The target is a winged helix-turn-helix domain-containing protein from Bacteroidota.

Target sequence: MREFIARVRVIFRRNEEKARYSSPQSAQIIIAGLEIDVDKRKVMLRGERIELSPREFELIVLLASNPCRSYSRKQLLSLVWGYDFEGYEHTVNTRINRLRGKIETDVSSPTFILTTWGIGYRFNEEL

Starting nanobody (VHH), numbered sequentially along the chain: QVQLVESGGGLVQPGGSLRLSCAASGSGFIPYTMGWYRQAPGEQRESVASMAVGGSTNYADSVKGRFTISRDNAKNTVALQMNSLKPEDTAVYYCHALVLRPGDPPDYWGQGTQVTVSS

Backbone model:
């Protein structure tokens, strides 16, 4: 029960801050030391600038915008790459691995981007 | 919620150019992907070009090298520069926005703007 309430508070605080300061010129996602500035395509992690490729940036924006949702590899391929390709799902795994390498302290124990076994990937809703 | 307003369509001769523009208005969020679809009479709607928030683009093979999509995240606008237009490009062009917020509909569409390429 405390974990559910903490999840709701994090999501609600993030959305309220963006709504309060949101204008067409500024949209930000701030979670657990990760700061994503969508307008400027800029990512900061605990004060340090993280350089992401366009696809890595698009992945983290998608995932962090809806941390309660798990995305299948096919869904990620369609949403991020804009393709309805069969058999290209390994591209998603490679990009997730690269993104984890840039933002996770320990890639074997990720805390931001989690695997939902049998389904795909999600952003950690309990940060 | 989100409203999409297209402009820039019209009649042009083969080989000519047009620039389509689309503005997303509404709540203060940025659509994940913005882009353009087109539909010619008697045909299914097809994707023409899209750009995601990170700047990644996708183009239909039939328009690569001739069309260029651009996007301003801060202004919530997307534009399509269409060069070397052919009669086969004649269609209604629709602005499209993919919105990935909890509780929102996933897709928003403009009303469309006619592009006619004819001598």
């Amino acid at each position: 029960m405390r974990e559910f309430i903490a999840r709701v508070r994090v999501i609600f605080r993030r959305n309220e801050e963006k709504a309060r300061y949101s204008s067409p010129q500024s949209a930000q996602i701030i979670i657990a030391g990760l700061e994503i500035d969508v307008d400027k395509r800029k990512v900061m992690l605990r004060g340090e600038r993280i350089e992401l490729s366009p696809r890595e940036f698009e992945l983290i924006v998608l995932l962090a915008s809806n941390p309660c949702r798990s995305y299948s590899r096919k869904q990620l391929l369609s949403l991020v790459w804009g393709y309805d390709f069969e058999g290209y799902e390994h591209t998603v795994n490679t990009r997730i691995n690269r993104l984890r390498g840039k933002i996770e302290t320990d890639v074997s124990s990720p805390t931001f981007i989690l695997t939902t076994w049998g389904i795909g990937y999600r952003f950690n809703e309990e940060l | 919620q989100v409203q999409l307003v297209e402009s820039g369509g019209g009649l042009v001769q083969p080989g000519g150019s047009l620039r389509l523009s689309c503005a997303a208005s509404g709540s203060g969020f940025i659509p994940y992907t913005m882009g353009w679809y087109r539909q010619a009479p008697g045909e299914q709607r097809e994707s023409v070009a899209s750009m995601a928030v990170g700047g990644s683009t996708n183009y239909a093979d039939s328009v690569k090298g001739r069309f260029t999509i651009s996007r301003d995240n801060a202004k919530n606008t997307v534009a399509l520069q269409m060069n070397s237009l052919k009669p086969e490009d004649t269609a209604v062009y629709y602005c499209h926005a993919l919105v990935l917020r909890p509780g929102d509909p996933p897709d928003y569409w403009g009303q469309g703007t006619q592009v006619t390429v004819s001598s």

All structures and binding outcomes below were computed, and none was measured.

The first candidate, p.Gly28Val, was a poorer predicted binder than the starting nanobody. Gly28 in the binder's CDR1 had no lasting contact with the target, and with valine there the complex could not be modelled reliably. The loop may have needed glycine's backbone freedom, but the contacts did not explain the result.

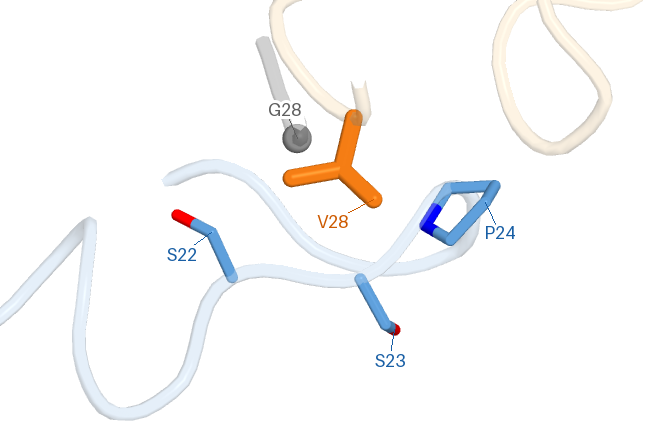
The p.Gly28Val change overlaid on the earlier pose, with the old side chain in gray, the new one in orange and target Ser22, Ser23 and Pro24 in blue. In every panel, a dashed line is a polar contact in that particular model; the text follows the consensus of the predictions, so the two can differ.

With p.Thr33Ile/p.Gly55Asp/p.Ser56Leu/p.Thr57Asn, the modelled interface deteriorated. In the binder's CDR2, the backbones of Gly55 and Ser56 had hydrogen-bonded to target Glu58, and the serine side chain had bonded to target Arg55 and Glu58. The two threonines had only grazed the target. Leucine removed a hydroxyl and aspartate brought a negative charge near the glutamate. Either could have hurt, but the four changes came together and gave no dependable structure.

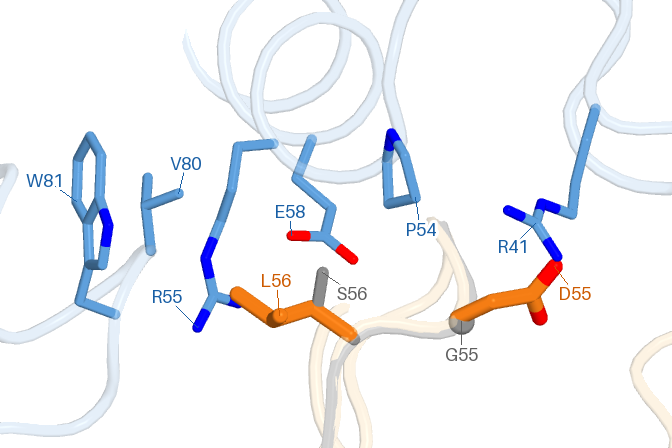
The p.Ser56Leu and p.Gly55Asp changes overlaid near target Arg55, Glu58 and Trp81.

The combination p.Ala52Gly/p.Val53Leu/p.Ser56Thr/p.Leu100Phe was expected to reduce affinity. In CDR2, Ala52 had rested against target Glu58, Val53 against target Val38 and Val61, and Ser56 had supplied its hydrogen bonds. Leu100 in CDR3 had met target Leu62. These changes largely preserved polarity while altering size, so a poorer fit was plausible, though the binder's placement became too uncertain to check.

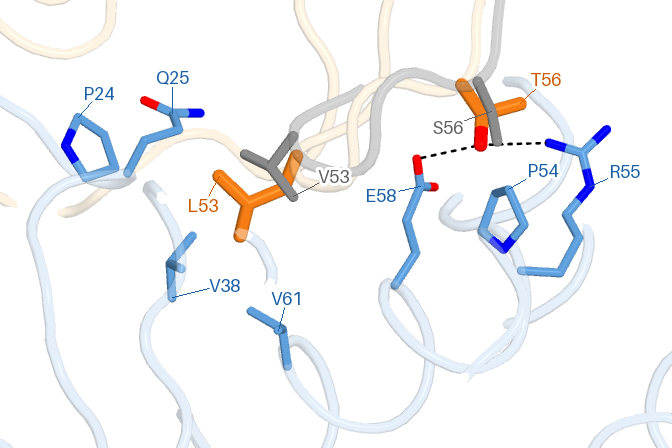
The p.Ser56Thr and p.Val53Leu changes with target Val38, Arg55, Glu58 and Val61.

Next came p.Tyr32Arg/p.Gly54Ser/p.Leu100Ala/p.Pro102Val, a poorer predicted binder. Tyr32 in CDR1 had hydrogen-bonded to the backbone of target Glu58 and lain against that residue, Val61, Leu62 and Val80. Arginine brought charge to this largely nonpolar patch, while alanine shortened the side chain that had reached target Leu62. Binder Gly54 had made a backbone bond to Glu58, and Pro102 had only brushed target Asn66. No clear binding mode emerged, and no single change could be blamed.

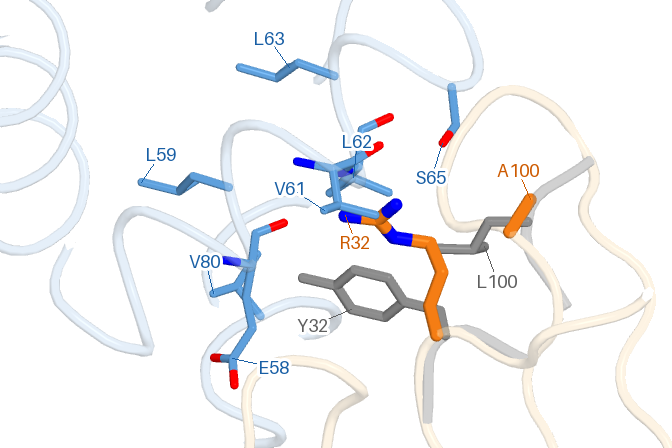
The p.Tyr32Arg and p.Leu100Ala changes overlaid near target Glu58, Val61, Leu62 and Val80.

For p.Gly55Leu/p.Leu98Phe, the modelled interface deteriorated, leaving the starting nanobody as the working design. Both changes added bulk, one where the CDR2 backbone had bonded to target Glu58 and the other where CDR3 had lightly met target Leu79. Crowding at either site might explain why the candidate found no well-defined position.

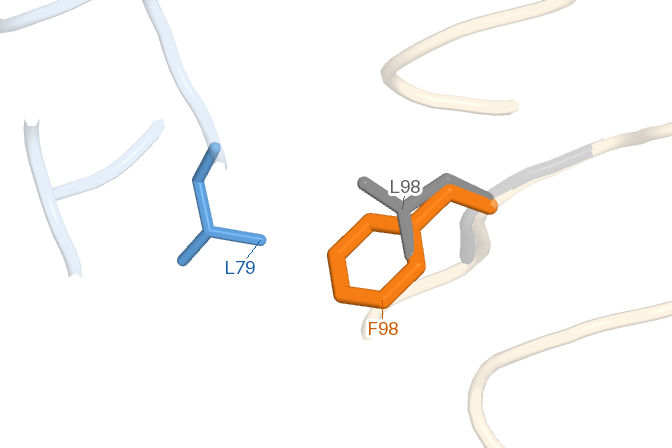
The p.Leu98Phe change overlaid beside target Leu79.

With p.Thr33Trp/p.Ser56Val/p.Leu100Phe/p.Pro105Ile, the modelled interface improved. In CDR1, Thr33 had scarcely reached target Leu79, whereas Trp33 hydrogen-bonded to its backbone and lay against target Trp81 and Gly82. An indole suits such a site because it offers both a broad face and a hydrogen-bond donor. In CDR3, Phe100 covered target Val61 and Ser65 as well as Leu62, and Ile105 met target Phe12, where proline had made no stable contact.

Binder Val56 kept the backbone bond to target Glu58 and sat against Pro54, Arg55 and Glu58, but lacked serine's side-chain bonds. The binder also shifted, so that its Ile30 lost target Val38 and its Val53 lost target Val38 and Val61. The gain belonged to the set as a whole, and all four changes entered the working design.

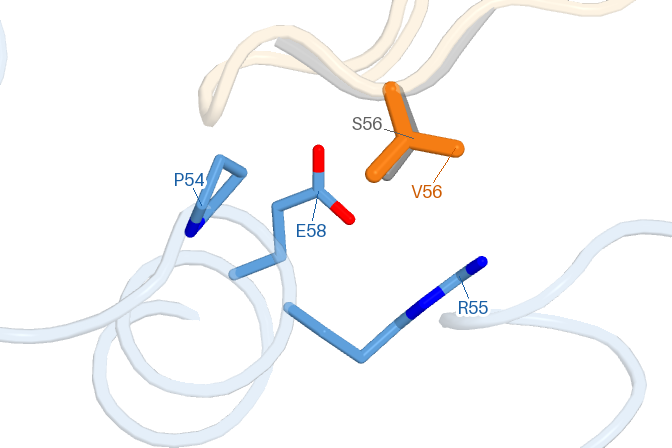
The p.Ser56Val change with target Pro54, Arg55 and Glu58, the old binder overlaid on the new pose.

On that background, p.Gly54Asn was expected to reduce affinity sharply. Gly54 belonged to the run of CDR2 residues whose backbones bonded to target Glu58, and without it no reliable complex was obtained. Glycine permits tight turns that other residues resist, so asparagine may have distorted the loop around the glutamate.

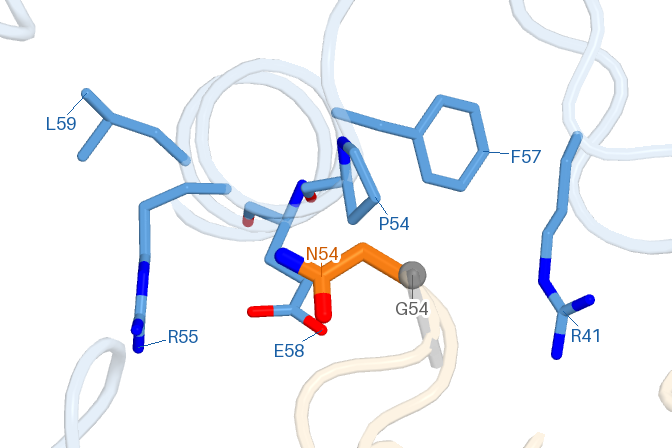
The p.Gly54Asn change overlaid near target Arg41, Pro54, Phe57 and Glu58.

The pair p.Gly54Ala/p.Asp107Met gave a much poorer predicted binder, with no settled orientation. Asp107 in CDR3 had formed a salt bridge with target Arg9, which methionine could not make. Alanine added only a methyl group at position 54, yet that might also have strained the turn. Their effects could not be separated.

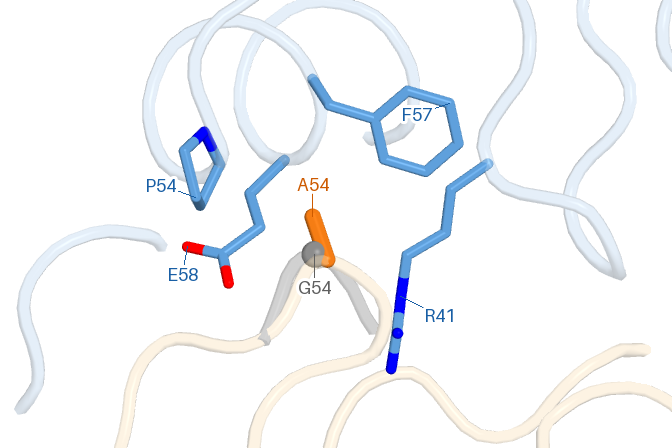
The p.Gly54Ala change overlaid near target Arg41, Pro54, Phe57 and Glu58.

After p.Met51Val/p.Val56Trp, the modelled interface deteriorated badly. In CDR2, Met51 had only skimmed target Arg41, while Val56 had fitted against the helix carrying target Pro54, Arg55 and Glu58. Tryptophan may have been too large there, or replacing methionine may have disturbed the loop's support. The resulting structure was too uncertain to tell.

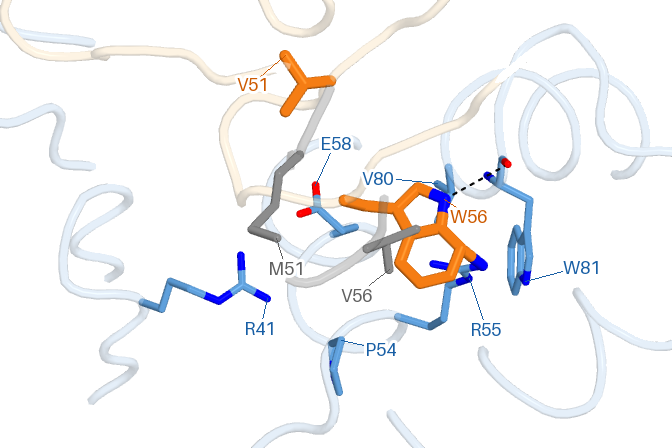
The p.Val56Trp and p.Met51Val changes with target Arg41, Pro54, Arg55 and Glu58.

The single change p.Pro102Met was expected to enhance affinity. Pro102 in CDR3 had just brushed target Tyr21, and methionine made no persistent contact of its own. The gains lay elsewhere: binder Ile30 regained target Val38, and binder Val53 settled against target Phe57 and Val61. Releasing proline's backbone constraint may have let the nanobody seat differently, an indirect effect that the contacts could only suggest. Met102 joined the working design.

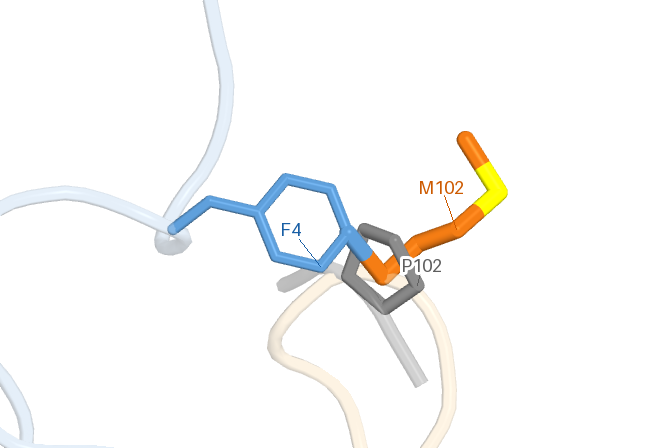
The p.Pro102Met change with target Phe4, the old binder overlaid on the new pose.

The candidate p.Leu98Trp was a far poorer predicted binder. Leu98 in CDR3 had made only glancing contact with target Leu79 and Tyr83, and the tryptophan version could not be placed convincingly. Phenylalanine here had also been part of a losing candidate, so the light contact probably did not mean there was room for an aromatic ring.

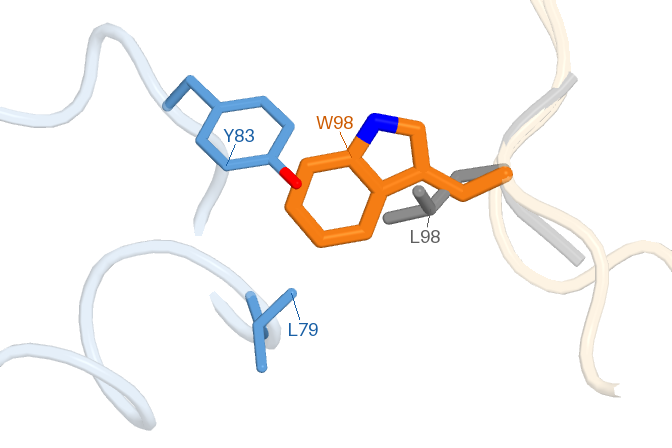
The p.Leu98Trp change overlaid beside target Leu79 and Tyr83.

With p.Gly54Val, the modelled interface deteriorated severely. A branched, conformationally restricted residue replaced the glycine whose backbone had bonded to target Glu58, and no trustworthy arrangement remained. Asparagine and valine had now each lost alone, and serine and alanine in combinations, which suggested that this turn had little tolerance for a side chain.

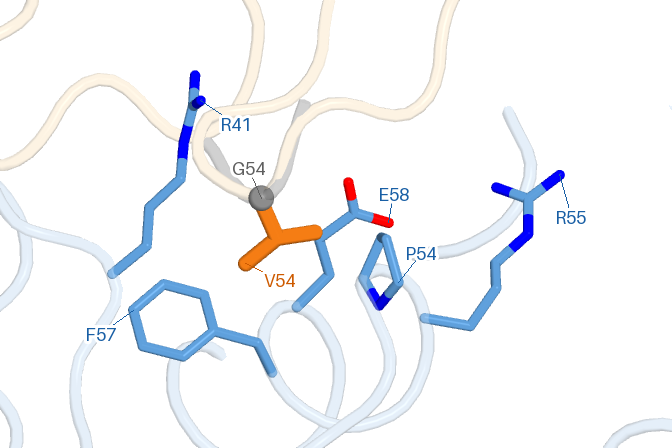
The p.Gly54Val change overlaid near target Arg41, Pro54, Phe57 and Glu58.

The set p.Gly26Ala/p.Phe29Met/p.Tyr32Val/p.Asn58Asp was expected to reduce affinity greatly. In CDR1, Gly26 had made no regular contact and Phe29 had only grazed target Phe12. Valine, however, could reproduce neither the reach of Tyr32 across target Glu58, Val61 and Leu62 nor its hydroxyl. In CDR2, Asn58 had bonded to the backbone of target Trp81, and aspartate lacks its amide donor. Those two changes were the likelier causes, although neither was isolated and the new geometry was unresolved.

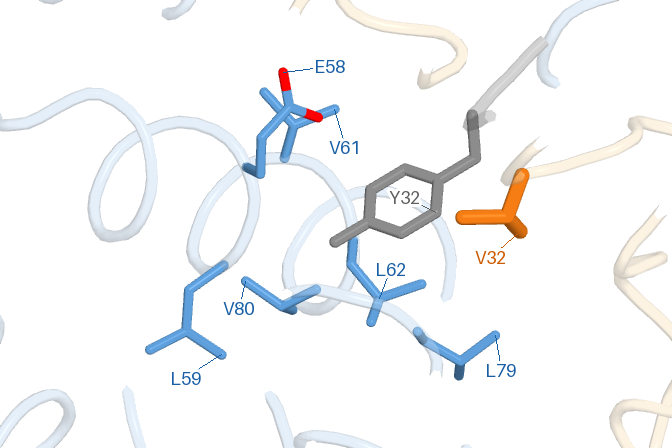
The p.Tyr32Val change with target Glu58, Val61, Leu62 and Val80.

Combining p.Gly26Leu/p.Asp104Glu produced a much poorer predicted binder, without a dependable complex. Binder Gly26 had not engaged the target steadily, and Asp104 in CDR3 had only skirted target Asn66 and Arg69. Glutamate preserved the charge, so the contacts offered little explanation. Lost flexibility in CDR1 was one possibility.

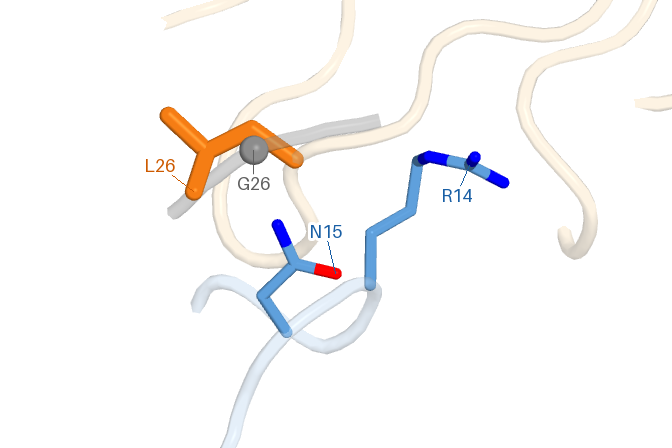
The p.Gly26Leu change overlaid near target Arg14 and Asn15.

With p.Val56Ser, the modelled interface improved greatly. Restoring the original CDR2 serine recovered side-chain hydrogen bonds to target Arg55 and Glu58 while retaining the backbone bond to Glu58. Binder Ile30 also gained contact with target Ala27. A small hydroxyl apparently suited these charged neighbors much better than valine's nonpolar surface. By inference, the earlier set containing valine had won despite it, which shows why members of a winning combination are worth retesting singly. Ser56 was kept in the working design.

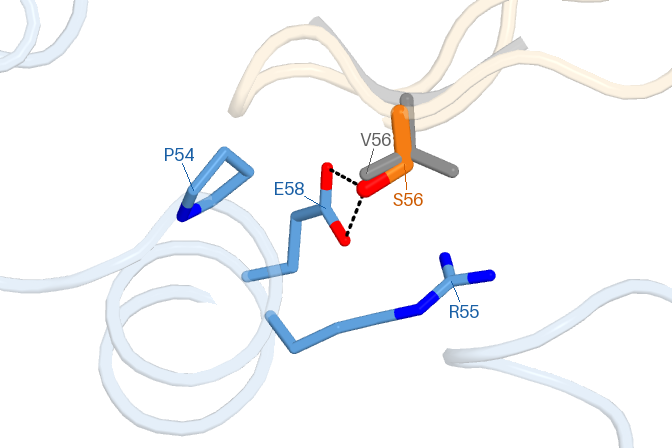
The p.Val56Ser change with target Pro54, Arg55 and Glu58.

The pair p.Phe100Leu/p.Arg101Phe gave a better predicted binder. In CDR3, Leu100 covered target Val61, Leu62 and Ser65 just as phenylalanine had, so those contacts did not require a ring. Neither arginine nor phenylalanine at position 101 touched the target consistently. Elsewhere, binder Ile105 gained target Leu79 and Ile30 lost target Ala27. An adjustment of CDR3 may have helped, but neither change could be credited alone, and both were kept.

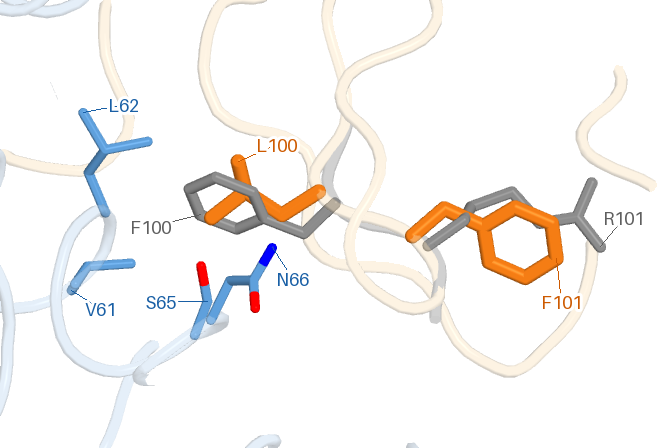
The p.Phe100Leu and p.Arg101Phe changes with target Val61, Leu62, Ser65 and Asn66.

That last candidate was the best overall, a far better predicted binder than the start, with a confidently modelled interface. Because positions 56 and 100 had reverted, its net changes were p.Thr33Trp/p.Arg101Phe/p.Pro102Met/p.Pro105Ile.

Final sequence: QVQLVESGGGLVQPGGSLRLSCAASGSGFIPYWMGWYRQAPGEQRESVASMAVGGSTNYADSVKGRFTISRDNAKNTVALQMNSLKPEDTAVYYCHALVLFMGDIPDYWGQGTQVTVSS

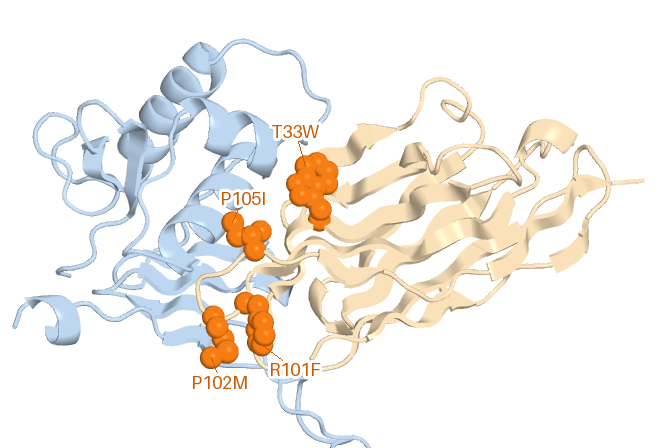
The whole final complex, with the target in pale blue, the binder in pale orange and side chains that differ from the start as orange spheres.

The predictions favored a binder that cradled target Glu58 in a compact CDR2. Ala52 and Val53 lay against it, the backbones of Gly54, Gly55 and Ser56 bonded to it, and the serine hydroxyl engaged both it and target Arg55. Glycine at 54 and serine at 56 had the clearest support from single changes.

Around that polar center, the favored design covered the target's nonpolar surface: binder Tyr32 and Leu100 on Val61 and Leu62, Val53 on Phe57 and Val61, Ile30 on Ile29 and Val38, and Ile105 on Leu79. It also offered hydrogen bonds to the target's backbone, from Trp33 to Leu79, Asn58 to Trp81 and framework Asn73 to Val38. Methionine was preferred to proline at binder position 102, apparently indirectly.

The predictions argued against replacing binder Gly54, putting a nonpolar residue at 56 or enlarging Leu98 to an aromatic. Valine at 28 also lost, although that glycine made no steady contact. Replacing Gly26, Tyr32, Gly55 or Asn58 looked unfavorable too, but that evidence came only from combined changes.